# A nanobody against the thioredoxin domain of peroxiredoxin bcp1

A phenylalanine on a helix, next to a glycine that has no side chain to cover it, marked the site addressed here on the thioredoxin domain of peroxiredoxin bcp1 from Schizosaccharomyces pombe. The binder was a nanobody (VHH) of 125 residues. Computation, rather than experiment, supplied every structure and every verdict on binding that follows.

Target sequence: IQVGDVIPDITLPDEDGTSIRLRDITANKGLVIFAYPKASTPGCTKQGCGFRDNYPKIQASDYEVLGLSFDTSKAQKAFKDKQNFPYHLLSDPKGELIKKLGAEKPGGGKLFRSHWIFEKGTG

Starting nanobody: QVQLVESGGGLVQAGGSLRLACIASGRTFSEYATAWFRQAPGKEREFVAAITESGRDTYYGESVKGRFTISRDNAKNTVYLQMNRLKPEDTAVYFCAAAPMVLVGGEPILLGKFWGQGTQVTVSS

Predicted complex (target, then binder):
Amino acid sequence: IQVGDVIPDITLPDEDGTSIRLRDITANKGLVIFAYPKASTPGCTKQGCGFRDNYPKIQASDYEVLGLSFDTSKAQKAFKDKQNFPYHLLSDPKGELIKKLGAEKPGGGKLFRSHWIFEKGTG
Amino acid sequence: QVQLVESGGGLVQAGGSLRLACIASGRTFSEYATAWFRQAPGKEREFVAAITESGRDTYYGESVKGRFTISRDNAKNTVYLQMNRLKPEDTAVYFCAAAPMVLVGGEPILLGKFWGQGTQVTVSS
């Protein structure tokens, strides 16, 4: 995915199993998606805590935050609860969104730690 | 609404220097962080440098660290990029952007960027 691309029209479950349609969010707010290889690892925790600590300013800019990984909703829920993340974590076990974002390494099964920023109205 | 115009691009020999300016019009320029990005032919847009609203903190991409310096003059609504020891690999269209900024893990993240039109920098060997 490249600068200026429209967010994919994908729906994924969050940590509670609730379907989150990405374009419903970008219709009303900007969106930051950050991806991590595996929930509850030190690097992913540090990244997620950084977004948590900055969440008030991100919200004040009319943006929402979503985490993203191959983990199940249950693993994402445990991660969110332990770290008190105020935003949702998407479960993408099949890599549907991860692949479209270009976050997966060749050979599959691993991804680069990264983030993407989608402006309001891109969906 | 913020409008941004870049200037100062051109042709320069390797090892030389250029100073780019990003001049803003409209309200609220001093309320936004400003960043420079660049895009070489056939490549994705790459982060170059960023400076906070106050000018107190600066951030640089690894490929330019130590060679480029970003600064701002809020009285003139202008952000500068001093580019020294230029290499052919620095050839690109350079864009400035203004946006609210947050730091996550030491990385600047710009939210809802207003973009300039870009200025060409060409470094000959």

Residues are numbered sequentially along each chain, not by an antibody scheme. At the start, the nanobody engaged the target mainly through its third hypervariable loop, CDR3. Its V104 and I109 lay against that phenylalanine, target F51, while its V102 and L111 met the helix farther along, around target I58.

Design 1. With V102F and G112I installed in CDR3, the nanobody was predicted to be a far superior binder to the starting one. V102 had rested against target N54, K57 and I58; the phenylalanine gave up K57 and reached F51, plausibly covering more nonpolar surface. Position 112 kept its backbone hydrogen bond to target Y63. Framework residues F37, Q39 and E44 gained contacts with target V3, D5 and G4, respectively, while L103 lost its backbone hydrogen bond to target N54 and I109 left target I117. The credit could not be divided between the changes, and both were carried into the working design.

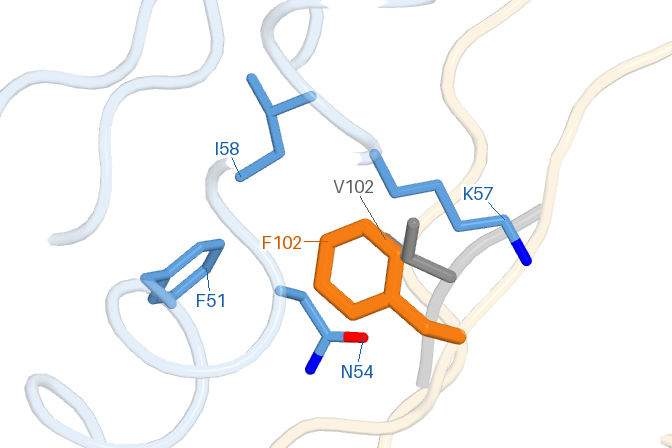
V102F beside target F51, N54, K57 and I58, with the old side chain gray, the new one orange and target residues blue. Each close-up shows one of several predicted models, with close polar atoms joined by dashes; the text goes by what most predictions agree on, which may be fewer bonds.

Design 2. With V104T and I112E in place, modelled binding was far weaker than for the working design. Threonine kept the valine's contacts with target G50 and F51 and hydrogen-bonded to the backbone of Q47, while E112 retained the backbone bond to target Y63. The three newly gained framework contacts disappeared. Polar groups may have been costly to strip of water here, though neither change was isolated. Both were dropped.

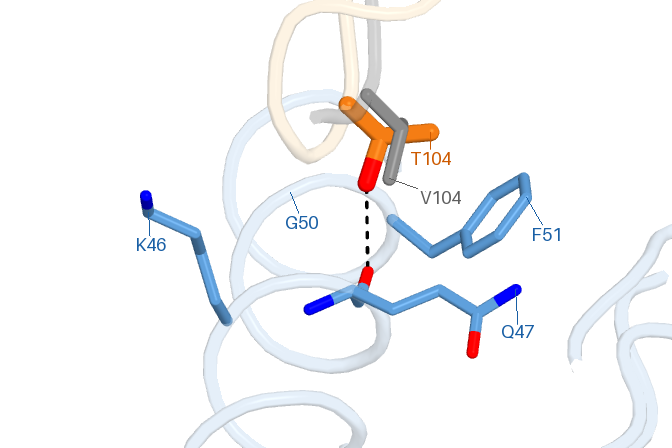
V104T with target K46, Q47, G50 and F51.

Design 3. The entry for E107I was a large predicted regression from the working design. Both side chains at this CDR3 position only grazed target H115, so the isoleucine gained no appreciable packing. In the framework, Q39, E44 and W115 lost contact with target D5, G4 and V3. The local contacts did not explain so large an effect, and glutamate was retained.

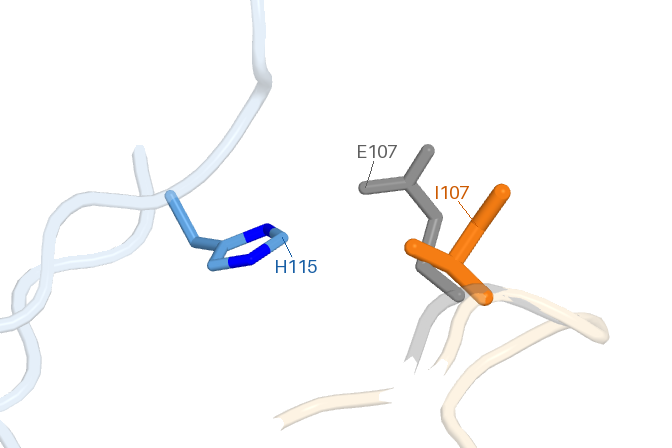
E107I near target H115.

Design 4. Against the working design, F102S with L111Q likely lost on binding by a wide margin. F102 had lain against target F51, N54 and I58, and L111 against target I58, S61 and Y63. The variant could not be placed reliably, so its contacts were unknown. Making both flanks of I58 polar presumably undermined a hydrophobic cluster, and the pair was discarded.

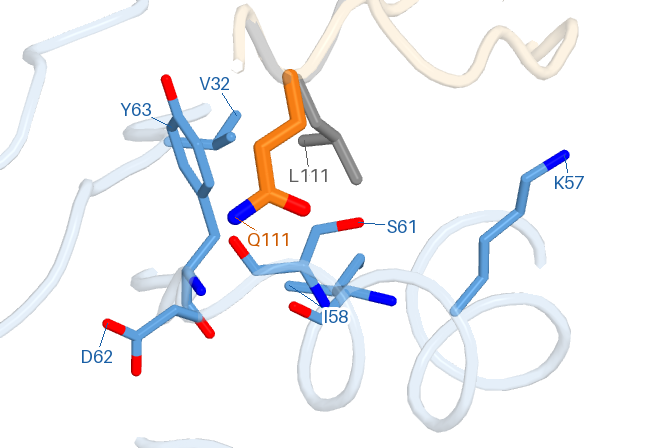
L111Q, laid onto the earlier design's pose, among target V32, K57, I58, S61, D62 and Y63.

Design 5. M101E and L103Y, both in CDR3, likely made the nanobody a far looser binder than the working design. M101 had bonded to target K57 through its backbone, and L103 had only brushed target N54. No dependable complex emerged for the variant. The original side chains may have supported the shape of the loop, but the contacts did not settle this. Neither change was kept.

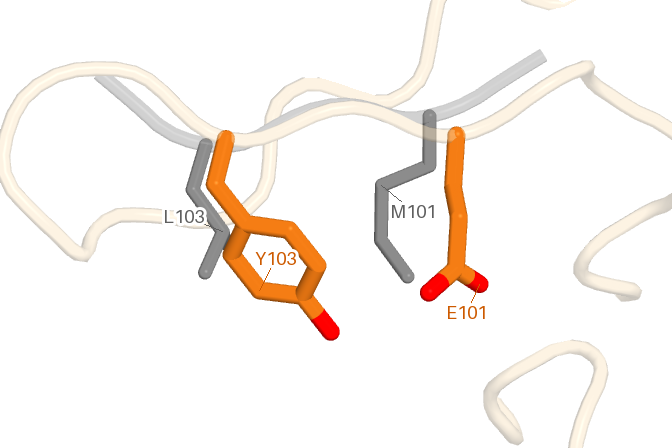
M101E and L103Y, with no target residue near enough to draw.

Design 6. With V104M installed, the nanobody was expected to be an inferior binder to the working design. Methionine touched the same target residues as valine: Q47, G50 and F51. Although I112 gained contact with target E119, I109 came away from target F51, and Q39 and E44 lost their contacts. The longer side chain may have crowded a spot where the loop lay close to the helix, and valine stayed.

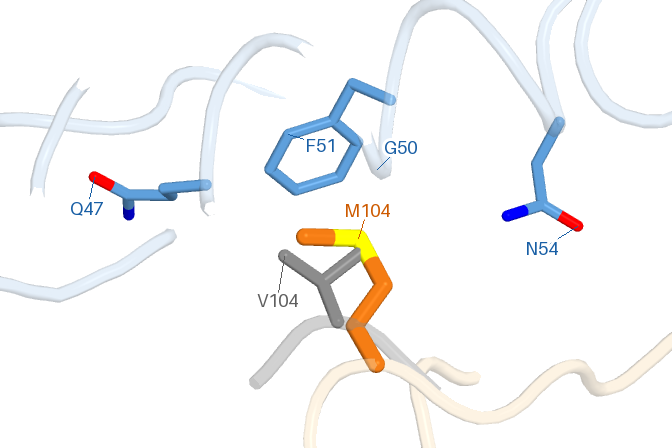
V104M against target Q47, G50, F51 and N54.

Design 7. With G105L in place, computed binding was stronger than for the working design. This CDR3 glycine had made no lasting contact with the target, whereas leucine settled against K46 and Q47 on the target helix. Lysine and glutamine have polar tips but hydrocarbon stems, which probably offered the leucine a suitable surface. The gain came despite the loss of the Q39 and E44 contacts with target D5 and G4. G105L joined the working design.

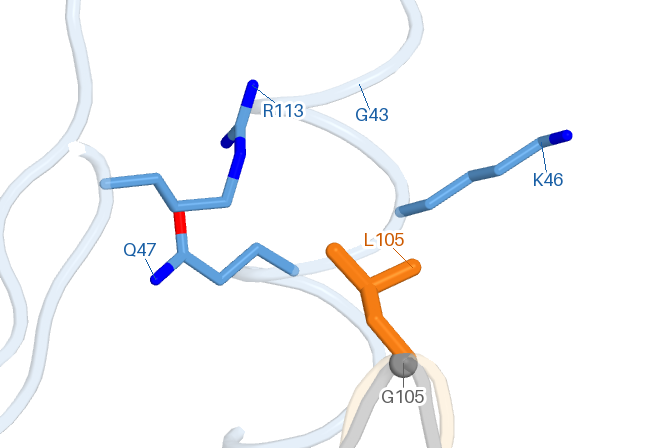
G105L with target G43, K46, Q47 and R113.

Design 8. For T52D, the prediction was a large regression from the new working design. T52, in CDR2, had no persistent contact with the target, and the variant gave no trustworthy binding geometry. The contacts offered no explanation, although a new charge could have disturbed the nanobody's own structure. Threonine was retained.

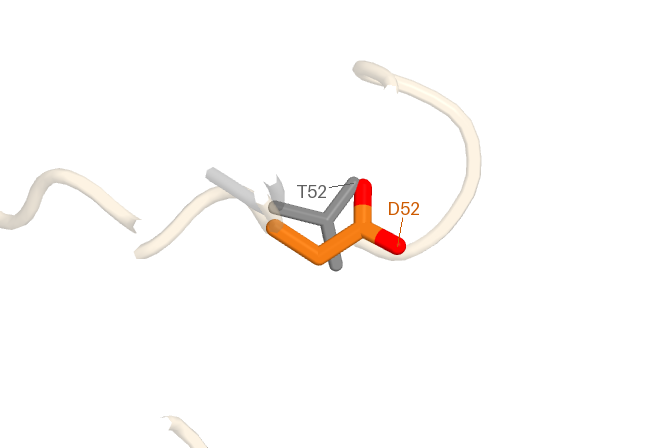
T52D, with no target residue close enough to show.

Design 9. Against the working design, L111T likely lost heavily on binding. Threonine still touched target S61 and Y63, and added a hydrogen bond to S61, but no longer reached I58. M101 also lost its backbone bond to target K57, and F102 its contact with target F51. The new hydrogen bond apparently could not repay the loss of nonpolar packing, and leucine stayed.

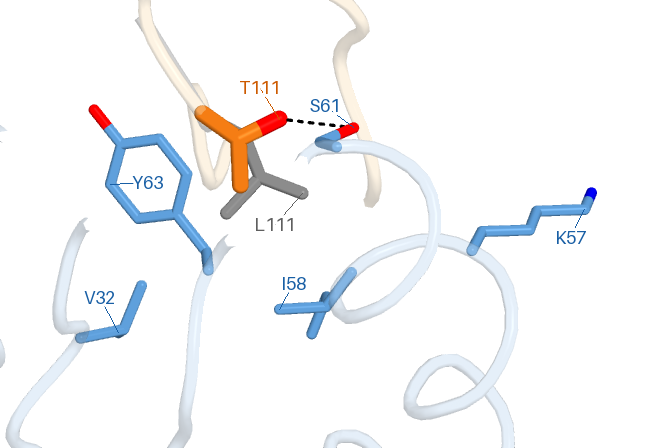
L111T among target V32, K57, I58, S61 and Y63.

Design 10. P108I and L111M likely made the nanobody a much looser binder than the working design. Position 108 in CDR3 still lay against target I1, and methionine met target I58, S61 and Y63 just as leucine had. These unchanged contacts did not account for the result. Losing either the rigidity of proline or the branched shape of leucine might have mattered, and both changes were set aside.

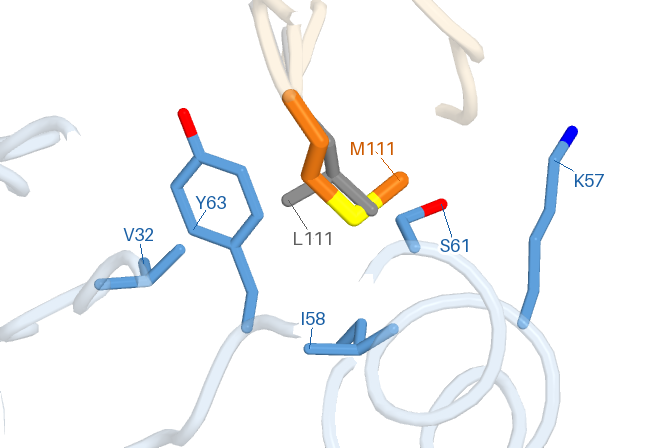
L111M beside target V32, K57, I58, S61 and Y63.

Design 11. With V104Y installed, the nanobody was predicted to be far inferior to the working design. Valine had fitted against target Q47, G50 and F51, but the tyrosine variant could not be positioned with confidence. Together with V104M, this suggested that the space over target G50 suited a compact side chain. The change was dropped.

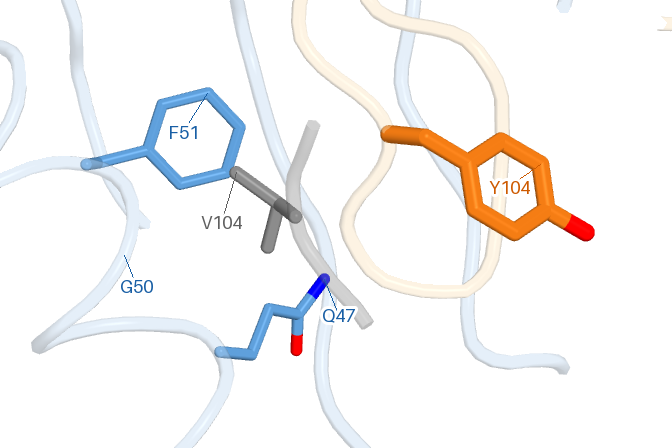
V104Y, laid onto the earlier design's pose, with target Q47, G50 and F51.

Design 12. With T34V in place, modelled binding was about the same as for the working design. Neither residue at this CDR1 position made sustained contact with the target, and their similar size and branching probably made the exchange easy to accommodate. It was not carried forward.

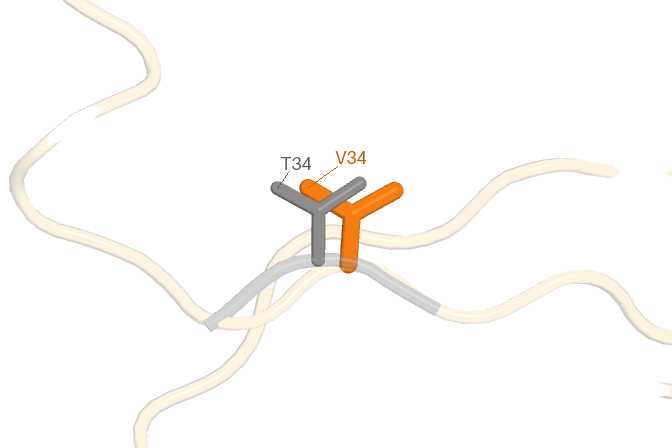
T34V, with no target residue within drawing distance.

Design 13. The entry for P100T with L110M, both in CDR3, was a predicted regression from the working design. Proline had only skimmed target K57 and S61, whereas threonine pressed against the first and hydrogen-bonded to the second. Position 110 remained marginal, keeping a faint contact with target I117 and losing one with I1. L111 traded target S61 for I117, K113 met target S61, and both F47 and P108 left target I1. This rearrangement may have cost more than the new contacts gave, and neither change was kept.

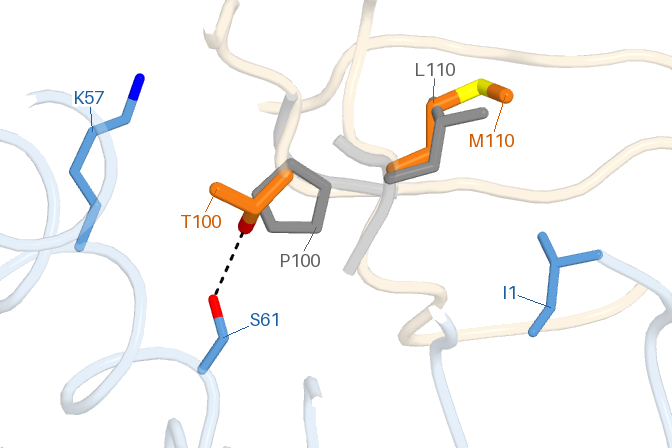
P100T and L110M with target I1, K57 and S61.

Design 14. Against the working design, E31T likely tied on binding. This CDR1 position had no stable target contact before or after. The hydrogen bond from framework Q39 to target D5 returned without evident benefit, suggesting that it counted for little. The working design kept E31.

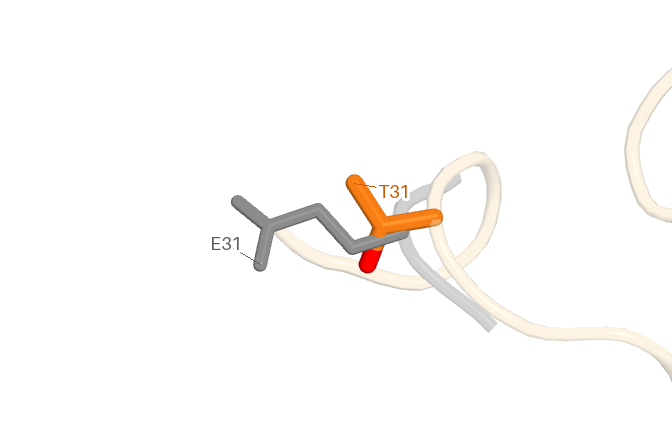
E31T, with no target residue near enough to appear.

Design 15. I112K likely made the nanobody a looser binder than the working design. The backbone hydrogen bond to target Y63 survived, as it had with glycine and glutamate. However, F37 lost target V3, and F47 and P108 lost target I1. Since the design containing I112E had also lost the F37 contact, a nonpolar side chain here may have helped seat the framework against the target. Isoleucine stayed.

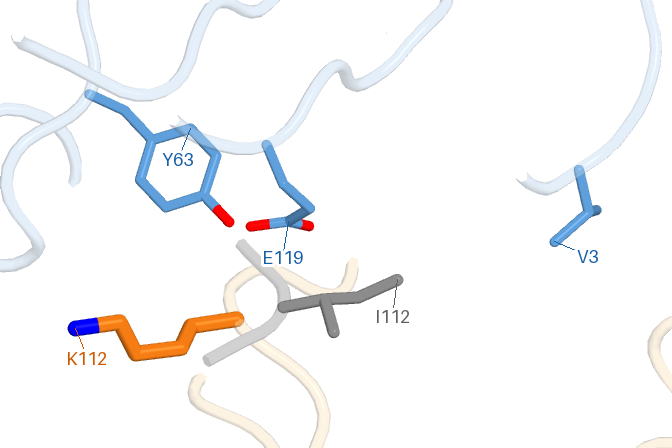
I112K near target V3, Y63 and E119.

Design 16. With E107M and L111I installed, the nanobody was expected to be a far inferior binder to the working design. E107 had scarcely reached target H115, while L111 had nestled against target I58, S61 and Y63. The variant yielded no reliable arrangement for comparison. Isoleucine branches nearer the backbone and may have fitted poorly, but replacing E107 had already been costly on its own, so either change could have been responsible. Both were discarded.

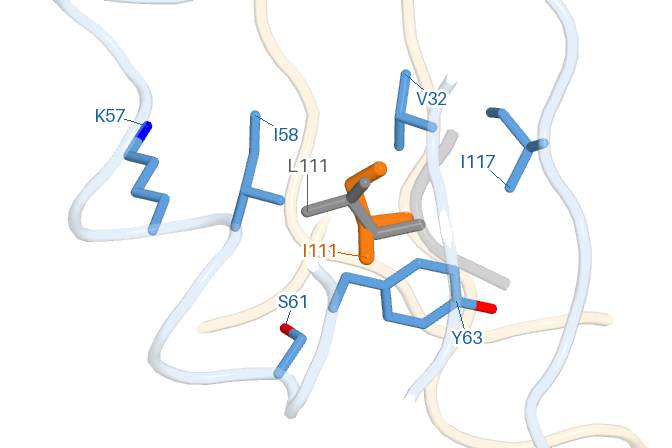
L111I among target V32, K57, I58, S61, Y63 and I117.

Design 17. With L103F in place, computed binding was weaker than for the working design. Like leucine, phenylalanine made only glancing contact with target N54, so its ring found no new target surface. L110 gained packing against target I1, while W115 lost target V3. These shifts did not clearly explain the decline, and leucine was retained.

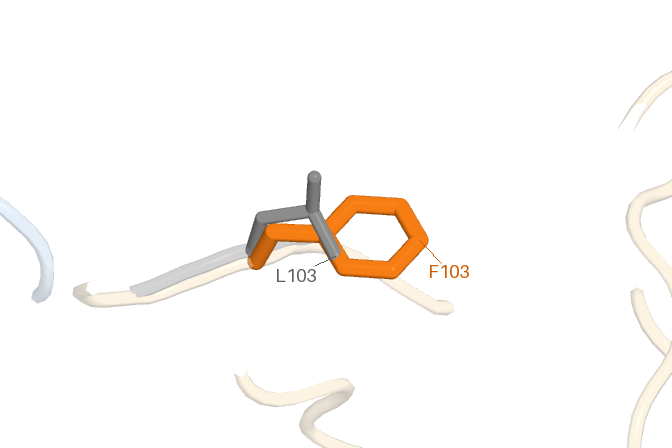
L103F, with no target residue close enough to draw.

The best design overall was design 7, carrying V102F, G105L and G112I. It was predicted to bind far better than the starting nanobody, and its interface was modelled with moderate confidence.

Final nanobody: QVQLVESGGGLVQAGGSLRLACIASGRTFSEYATAWFRQAPGKEREFVAAITESGRDTYYGESVKGRFTISRDNAKNTVYLQMNRLKPEDTAVYFCAAAPMFLVLGEPILLIKFWGQGTQVTVSS

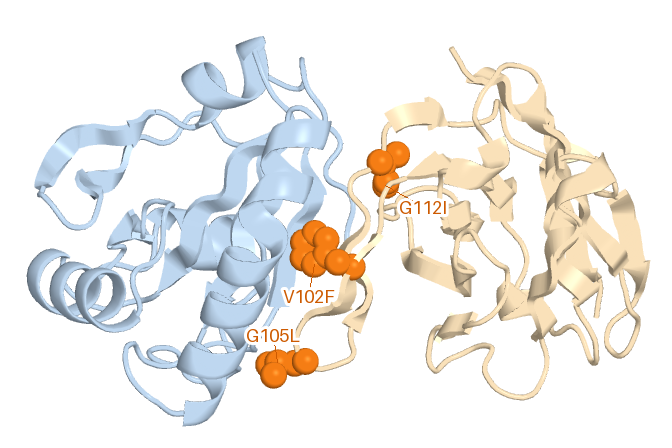
The whole final complex, with the target pale blue, the binder pale orange and the side chains of V102F, G105L and G112I as orange spheres.

The predictions favored a CDR3 that laid nonpolar side chains of the appropriate size along the target helix. This meant leucine at 105 against target K46 and Q47, a compact valine at 104 over target G50 and F51, and leucine at 111 against target I58, S61 and Y63. Phenylalanine at 102, spanning target F51 to I58, was favored jointly with isoleucine at 112. Binder I109 added packing against target F51 and H115, and the backbones of 101 and 112 bonded to target K57 and Y63. Framework F37, F47 and W115, together with P108, covered target I1 and V3.

The predictions disfavored extra bulk at binder position 104, charge at 112, an aromatic ring at 103, aspartate at 52, and every design that replaced E107 or L111. Designs that added a hydrogen bond through threonine at the interface all fared worse. Added hydrophobic bulk was favored where it reached new target surface, as at 105, and disfavored where it merely grazed the target, as at 103 and 107.